Scientist: The surface this minibinder covers, on a BC1872 family protein from Paenibacillus, runs from aromatic-rich helices onto neighboring strands.

The target sequence is: MIEFNSGLTNIYELTRSNLLELIDNNEILSSRSHCRRFIQHFELWPHEKQNYYIAVEVMRWIPNSPDIGYFATQDKFVSMHSFKPSECIFSAFSVYEHILIENRTSLIPCTNKGGRCWALKFDDLVIETSKTAEMAICKSSIIINYILRTKCA

The 70-residue starting binder is: MPSLQERFRALARRRASSAEEIRRLVAAYRRHARYKRETFAPYEDFLLPRAPPPTEEEVRELLREWEARR

Computed backbone of the complex, before any changes:
Amino acid sequence: MIEFNSGLTNIYELTRSNLLELIDNNEILSSRSHCRRFIQHFELWPHEKQNYYIAVEVMRWIPNSPDIGYFATQDKFVSMHSFKPSECIFSAFSVYEHILIENRTSLIPCTNKGGRCWALKFDDLVIETSKTAEMAICKSSIIINYILRTKCA
Amino acid sequence: MPSLQERFRALARRRASSAEEIRRLVAAYRRHARYKRETFAPYEDFLLPRAPPPTEEEVRELLREWEARR
């Protein structure tokens, strides 16, 4: 008889927290470079495609159907219409919390020659910038997620 | 780290309240795997490893396990 084990469905979450604490500046720099072309393509996708990618590949949620939503955990369902991290700051903050490294990750407003923007930082190192906080978070999450994947390999 | 397929099986065992719900979850997983393959094929380096959809034997085993634990 196979045991139902709700504790074991959280193994990714325990591993993720530990791996996030091990990230260093060199990993951010190399992964930023490695992900650059993909992120340029991601920025051009329609929002629906961006949102689906973040939900499934970054948050690692299990889609029920492409047009219904996701199981965020065994016990929590998130509708497709309520999770739009590329457009909605509340959705984006769920992604931010997923990649948050306490005392090291920060979201900072900034100004450059292109105008106002947002930067997500790891220590003093900028991970990604964007015109909106939502996209700065989404783009940075791709880089952090890439690091987590390589640490799990 | 558990594969997406392993996480799906755990979800089905935990969430499903009927054999019909298990079959619906399996169908959704199969549609997702196809959609993901077709939509993001050029970007495989940025996708989680693709687990194959459950086989018919795996679905039968999941249903037997679920029935045994009701």

Colleague: The binder meets that surface mainly with two helices and the loop after them. Every structure and change in binding I describe is computed, not measured.

Scientist: Do L11F and K36H together reduce the binder's affinity?

Colleague: No, predicted affinity increases, making this the current lead. In the first helix, Phe11 keeps leucine's contacts with target Phe71 and Gln74 but loses Ile62. In the second, His36 touches target Tyr52 and replaces lysine's salt bridge to Glu57 with a hydrogen bond, while binder Arg50 takes over the bridge. Either mutation could be responsible.

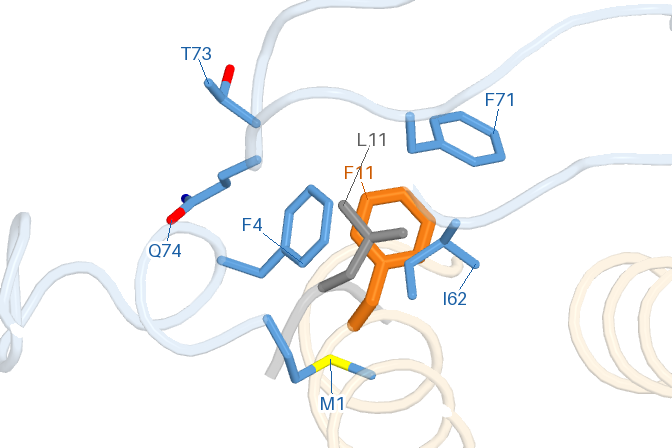
L11F is shown with the old side chain gray, the new one orange, and target residues including Ile62, Phe71 and Gln74 blue. Only one of the repeated predictions is pictured each time, with dashes for its possible hydrogen bonds; the text follows the consensus of the predictions, so the two can differ.

Scientist: Would A28S with Y35E hurt its grip?

Colleague: Yes, it is expected to weaken binding. Both sit in the second helix. Ala28 rests against target Asn64, which serine only grazes, and Glu35 loses tyrosine's contact with target Tyr52. Losing that aromatic pairing may contribute.

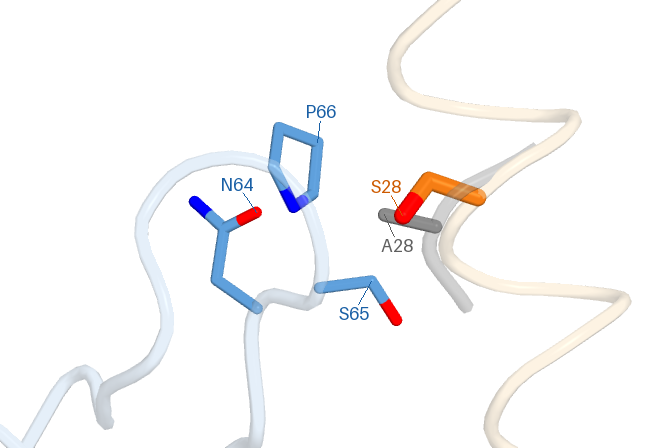
A28S is shown beside target Asn64, Ser65 and Pro66.

Scientist: Does F11A with H32S weaken binding?

Colleague: No, it strengthens predicted binding, and both carry forward. Ala11 lets go of target Phe71 and Gln74, but binder Arg15 reaches that Phe71 and binder Arg14 forms a salt bridge with target Asp75. In the second helix, Ser32 keeps histidine's hydrogen bond to the target's Ser65 backbone with less bulk.

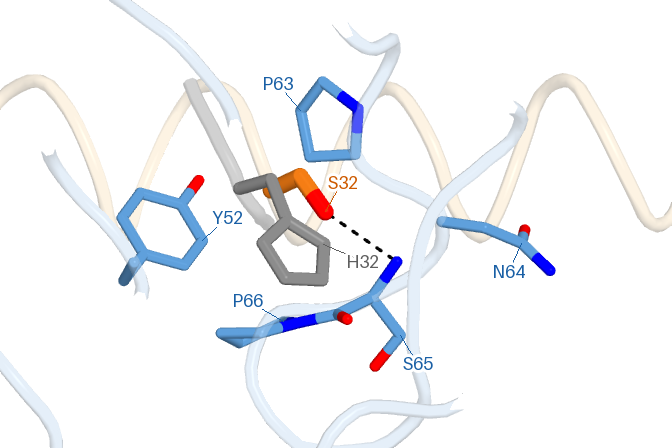
H32S is shown near target Pro63, Asn64 and Ser65.

Scientist: Do S32H and R50N reduce affinity?

Colleague: Yes, predicted affinity falls sharply. They remove the small serine beside target Ser65 and the loop's salt bridge to target Glu57. The mutant cannot be placed reliably, so its new contacts are unknown.

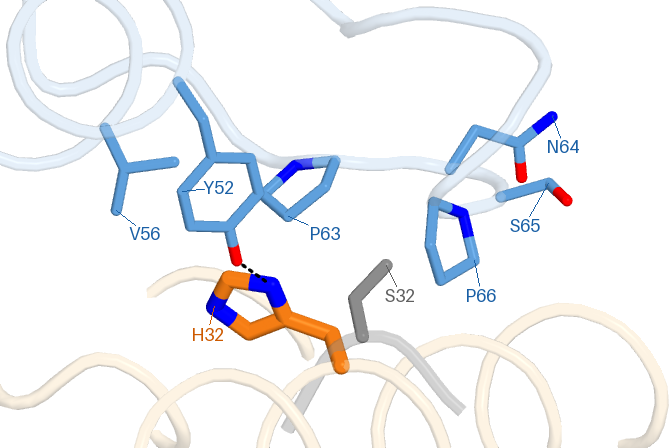
S32H is shown with target Tyr52, Pro63 and Ser65.

Scientist: Would D45E hurt the binder's grip?

Colleague: No, it is predicted to improve it, and joins the current lead. This loop residue keeps its backbone hydrogen bond to target Arg149 and now touches and hydrogen-bonds to target His34. The extra methylene probably gives the same charge a longer reach.

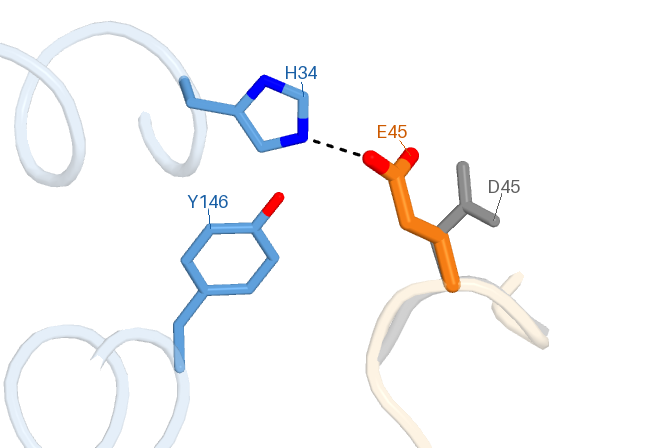
D45E is shown beside target His34 and Tyr146.

Scientist: Does Y35K with L48S weaken binding?

Colleague: Yes, greatly, in the prediction. Lys35 keeps target Pro66 but loses Tyr52. In the loop, Ser48 adds a hydrogen bond to target Glu57 but gives up leucine's contacts with Arg60 and Arg149. Lost packing at either site could explain it.

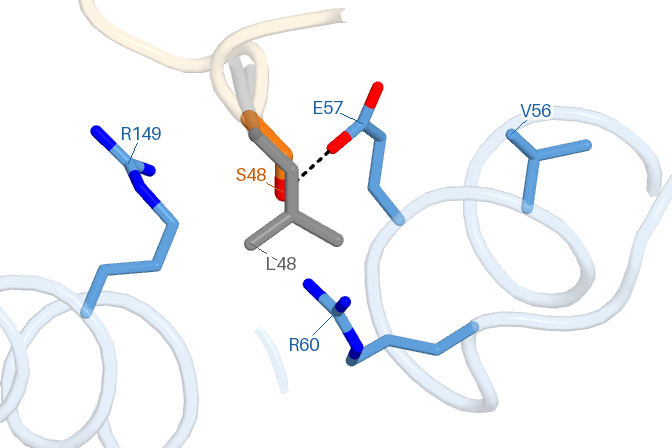
L48S is shown with target Glu57, Arg60 and Arg149.

Scientist: Do M1L, A11F and T39N reduce affinity?

Colleague: No, computed affinity rises, and all three are kept. The binder's first residue moves from target Tyr12 to Arg60 and Cys152. Phe11 spans target Ile62, Phe71 and Gln74, where alanine in the current lead reaches only Phe71, though the salt bridge to target Asp75 goes. In the second helix, Asn39 trades threonine's packing against target Lys49 for a backbone hydrogen bond. No single mutation can claim the gain.

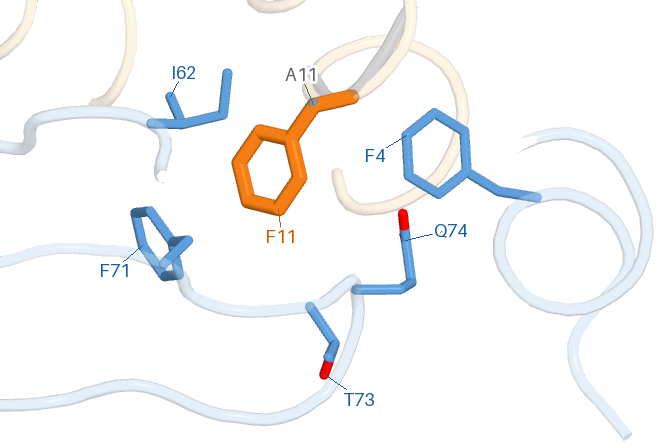
A11F is shown near target Ile62, Phe71 and Gln74, with the old binder laid onto the new pose.

Scientist: Would Q5R hurt its grip?

Colleague: Yes, modelled binding becomes much weaker. Neither residue at this first-helix position holds a steady contact with the target, so the contacts don't explain it.

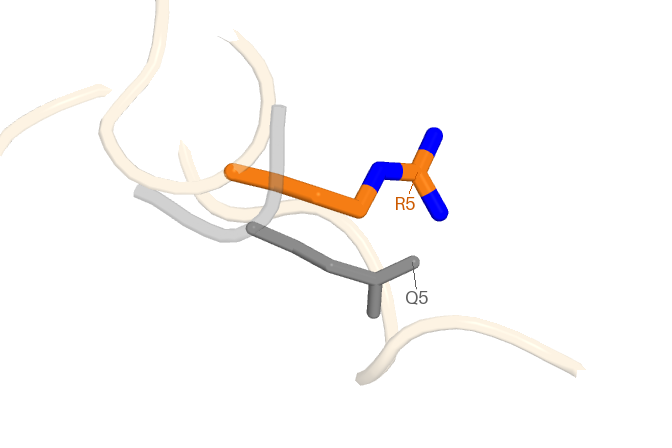
Q5R is shown with no target residue close enough to draw.

Scientist: Does L47V with L48N weaken binding?

Colleague: No, predicted binding looks unaffected, so the current lead stays. Like leucine, Val47 touches target Tyr53 and hydrogen-bonds through its backbone to Arg149. Asn48 loses packing against target Glu57 but keeps its backbone bond there. Those backbone bonds may make this stretch of loop tolerant.

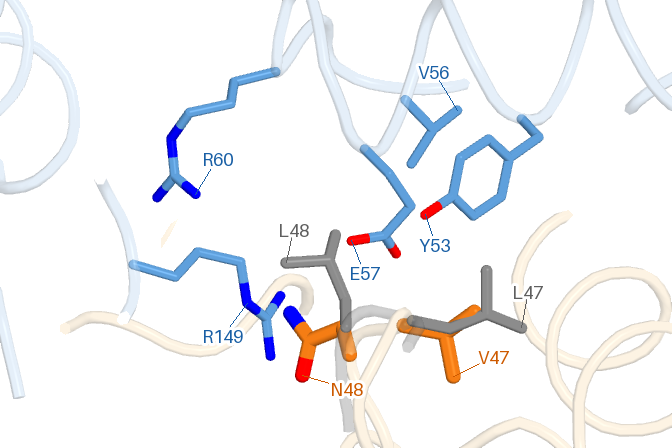
L47V and L48N are shown with target Tyr53, Glu57 and Arg149.

Scientist: Does L47E reduce affinity?

Colleague: No, computed affinity seems steady, and the mutation is not kept. Glu47 loses target Tyr53 and Arg149 and merely brushes Glu57. Leucine's contacts appear dispensable, or new ones elsewhere compensate.

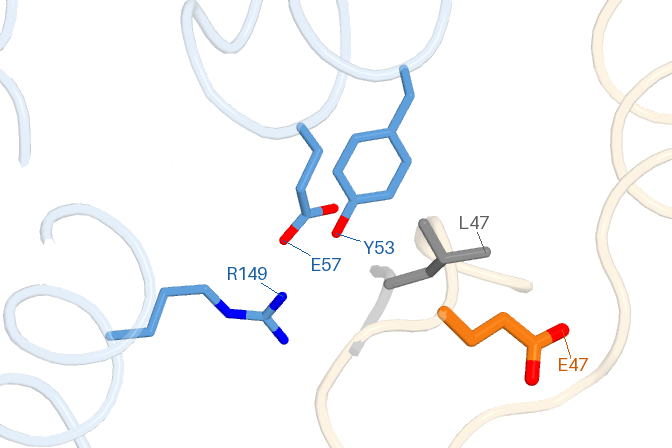
L47E is shown beside target Tyr53, Glu57 and Arg149.

Scientist: Would S32H alone hurt the binder's grip?

Colleague: Yes, it is predicted to weaken binding greatly. Histidine keeps the bond to target Ser65 and adds contacts with Tyr52, Asn64 and Pro66. However, binder Leu25 and Tyr29 lose their packing, and binder Ala28 loses its backbone bond to target Ser65. The larger ring seems to gain contacts at its neighbors' expense.

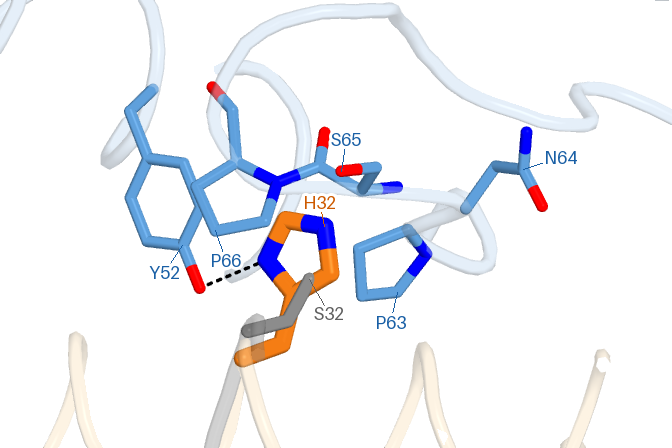
S32H is shown among target Tyr52, Asn64, Ser65 and Pro66.

Scientist: Do R9I, A27E and L48N weaken binding?

Colleague: No, modelled binding is about the same, and none carries forward. Binder helix positions 9 and 27 have no lasting target contact before or after. Asn48 exchanges leucine's packing against target Glu57 for extra hydrogen bonds to Glu57 and Arg60, which may only repay the cost of shedding water.

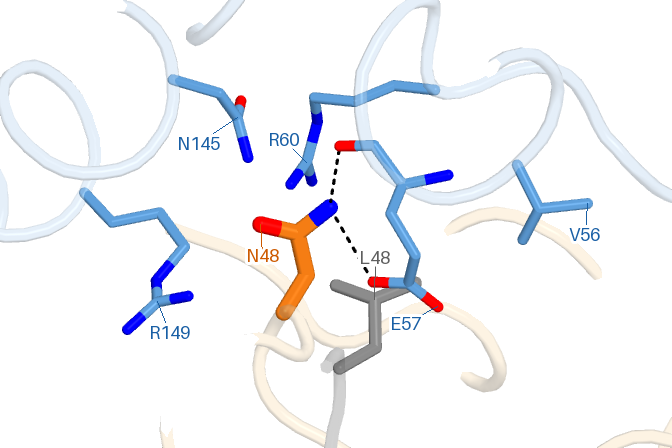
L48N is shown with target Glu57, Arg60 and Arg149.

Scientist: Does A28E reduce affinity?

Colleague: Yes, predicted affinity decreases. Glu28 keeps alanine's contacts with target Asn64 and Ser65 and adds a hydrogen bond to Ser65, while binder Arg31 loses its own. With the backbones this close, a small nonpolar side chain may fit better.

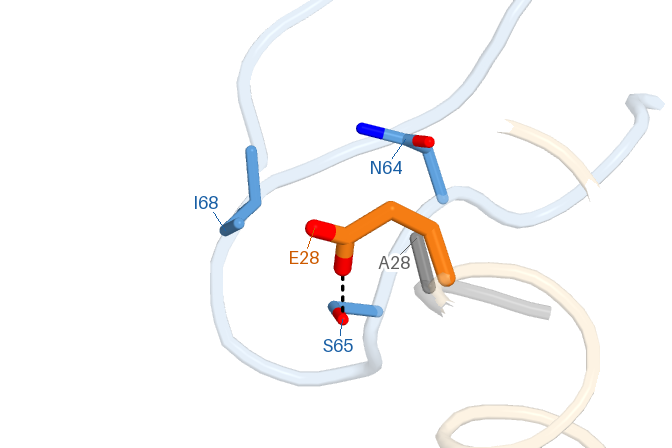
A28E is shown beside target Asn64, Ser65 and Ile68.

Scientist: Would S32A with A41G hurt its grip?

Colleague: Yes, binding is expected to be far weaker. Ala32 still touches target Pro63 but lacks the hydroxyl to bond with Ser65. Binder loop position 41 has no steady target contact either way, though glycine could loosen the loop, and binder Phe46 loses its backbone bond to target Arg149. Either mutation may matter.

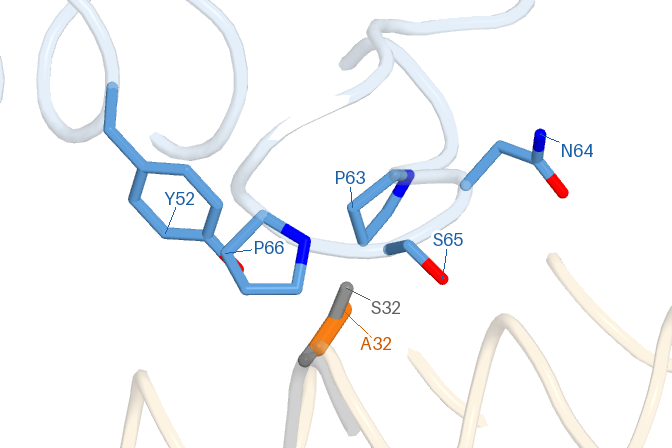
S32A is shown near target Pro63, Asn64 and Ser65.

Scientist: Does Q5R with L47V weaken binding?

Colleague: Yes, predicted binding drops steeply. Arg5 stays off the interface, Val47 shifts from target Tyr53 to Glu57, and binder Phe46 again loses its bond to target Arg149. The earlier mutants point to Q5R as the likelier cause.

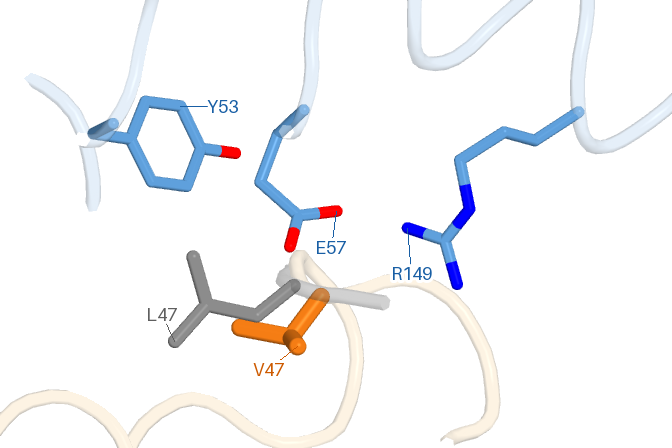
L47V is shown with target Tyr53, Glu57 and Arg149.

Scientist: Do F40W, Y43R and L48V reduce affinity?

Colleague: Yes, computed affinity falls a long way, with no trustworthy pose. In the current lead, Phe40 on the second helix nestles among target Trp45, Lys49, Tyr52 and Tyr53. The loop's Tyr43 meets target Phe38, His41 and Trp45, and its Leu48 meets target Glu57. Added bulk or charge may disrupt the aromatic cluster, but the effects cannot be separated.

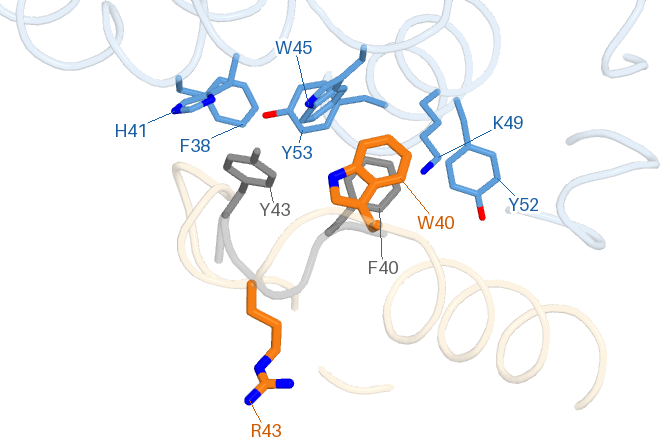
F40W and Y43R are shown with target Phe38, Trp45, Tyr52 and Tyr53.

Scientist: Would L25F, R31F and Y35W hurt the binder's grip?

Colleague: Yes, they are predicted to weaken it severely, again leaving the pose uncertain. In the current lead, Leu25 touches target Phe71, Arg31 hydrogen-bonds to target Ser65, and Tyr35 lies against target Tyr52 and Pro66. Three bulky replacements may crowd this face of the second helix.

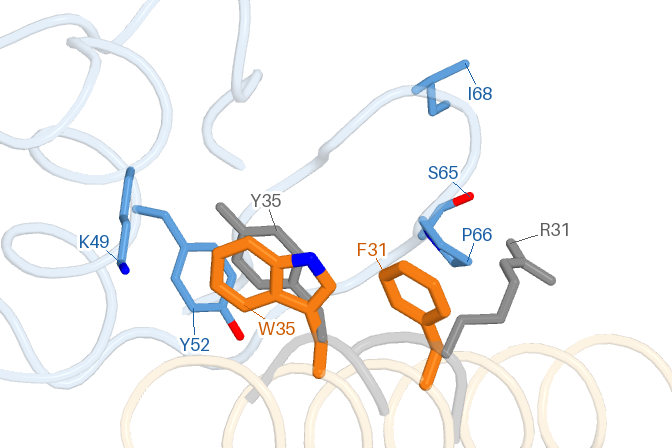
Y35W and R31F are shown near target Tyr52, Ser65 and Pro66.

Scientist: Which design is best overall?

Colleague: The one carrying M1L, L11F, H32S, K36H, T39N and D45E. It is predicted to bind far better than the start, with a confidently modelled interface.

Its sequence is: LPSLQERFRAFARRRASSAEEIRRLVAAYRRSARYHRENFAPYEEFLLPRAPPPTEEEVRELLREWEARR

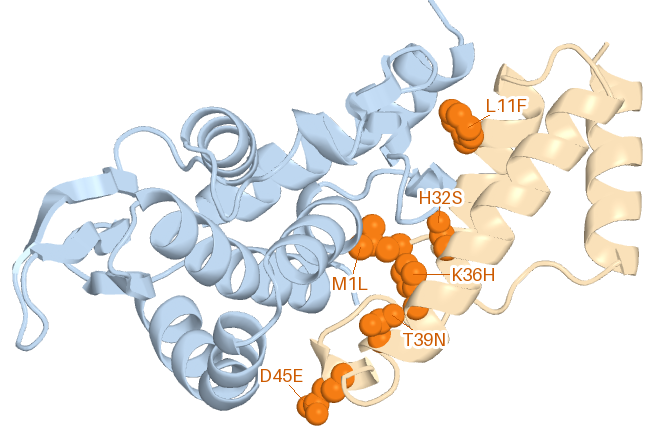
The final complex shows the target pale blue and the binder pale orange, with side chains that differ from the start as orange spheres.

Scientist: So what does this target want from a binder?

Colleague: The predictions favor keeping binder Tyr35, Phe40, Tyr43 and Phe46 against the target's aromatic helices, and binder Phe11 and Leu25 against target Phe71, though none is tested alone and position 11 also accommodates alanine. Single mutations give clearer support to three binder residues: small, hydrogen-bonding Ser32 and compact Ala28 beside target Ser65, and Glu45, long enough to reach target His34.

Binder positions 47 and 48 accept some variety. The predictions argue against histidine at 32, glutamate at 28, arginine at 5 and, less certainly, charged or bulkier replacements for the binder's aromatics. They favor new hydrogen bonds that leave the neighboring contacts intact.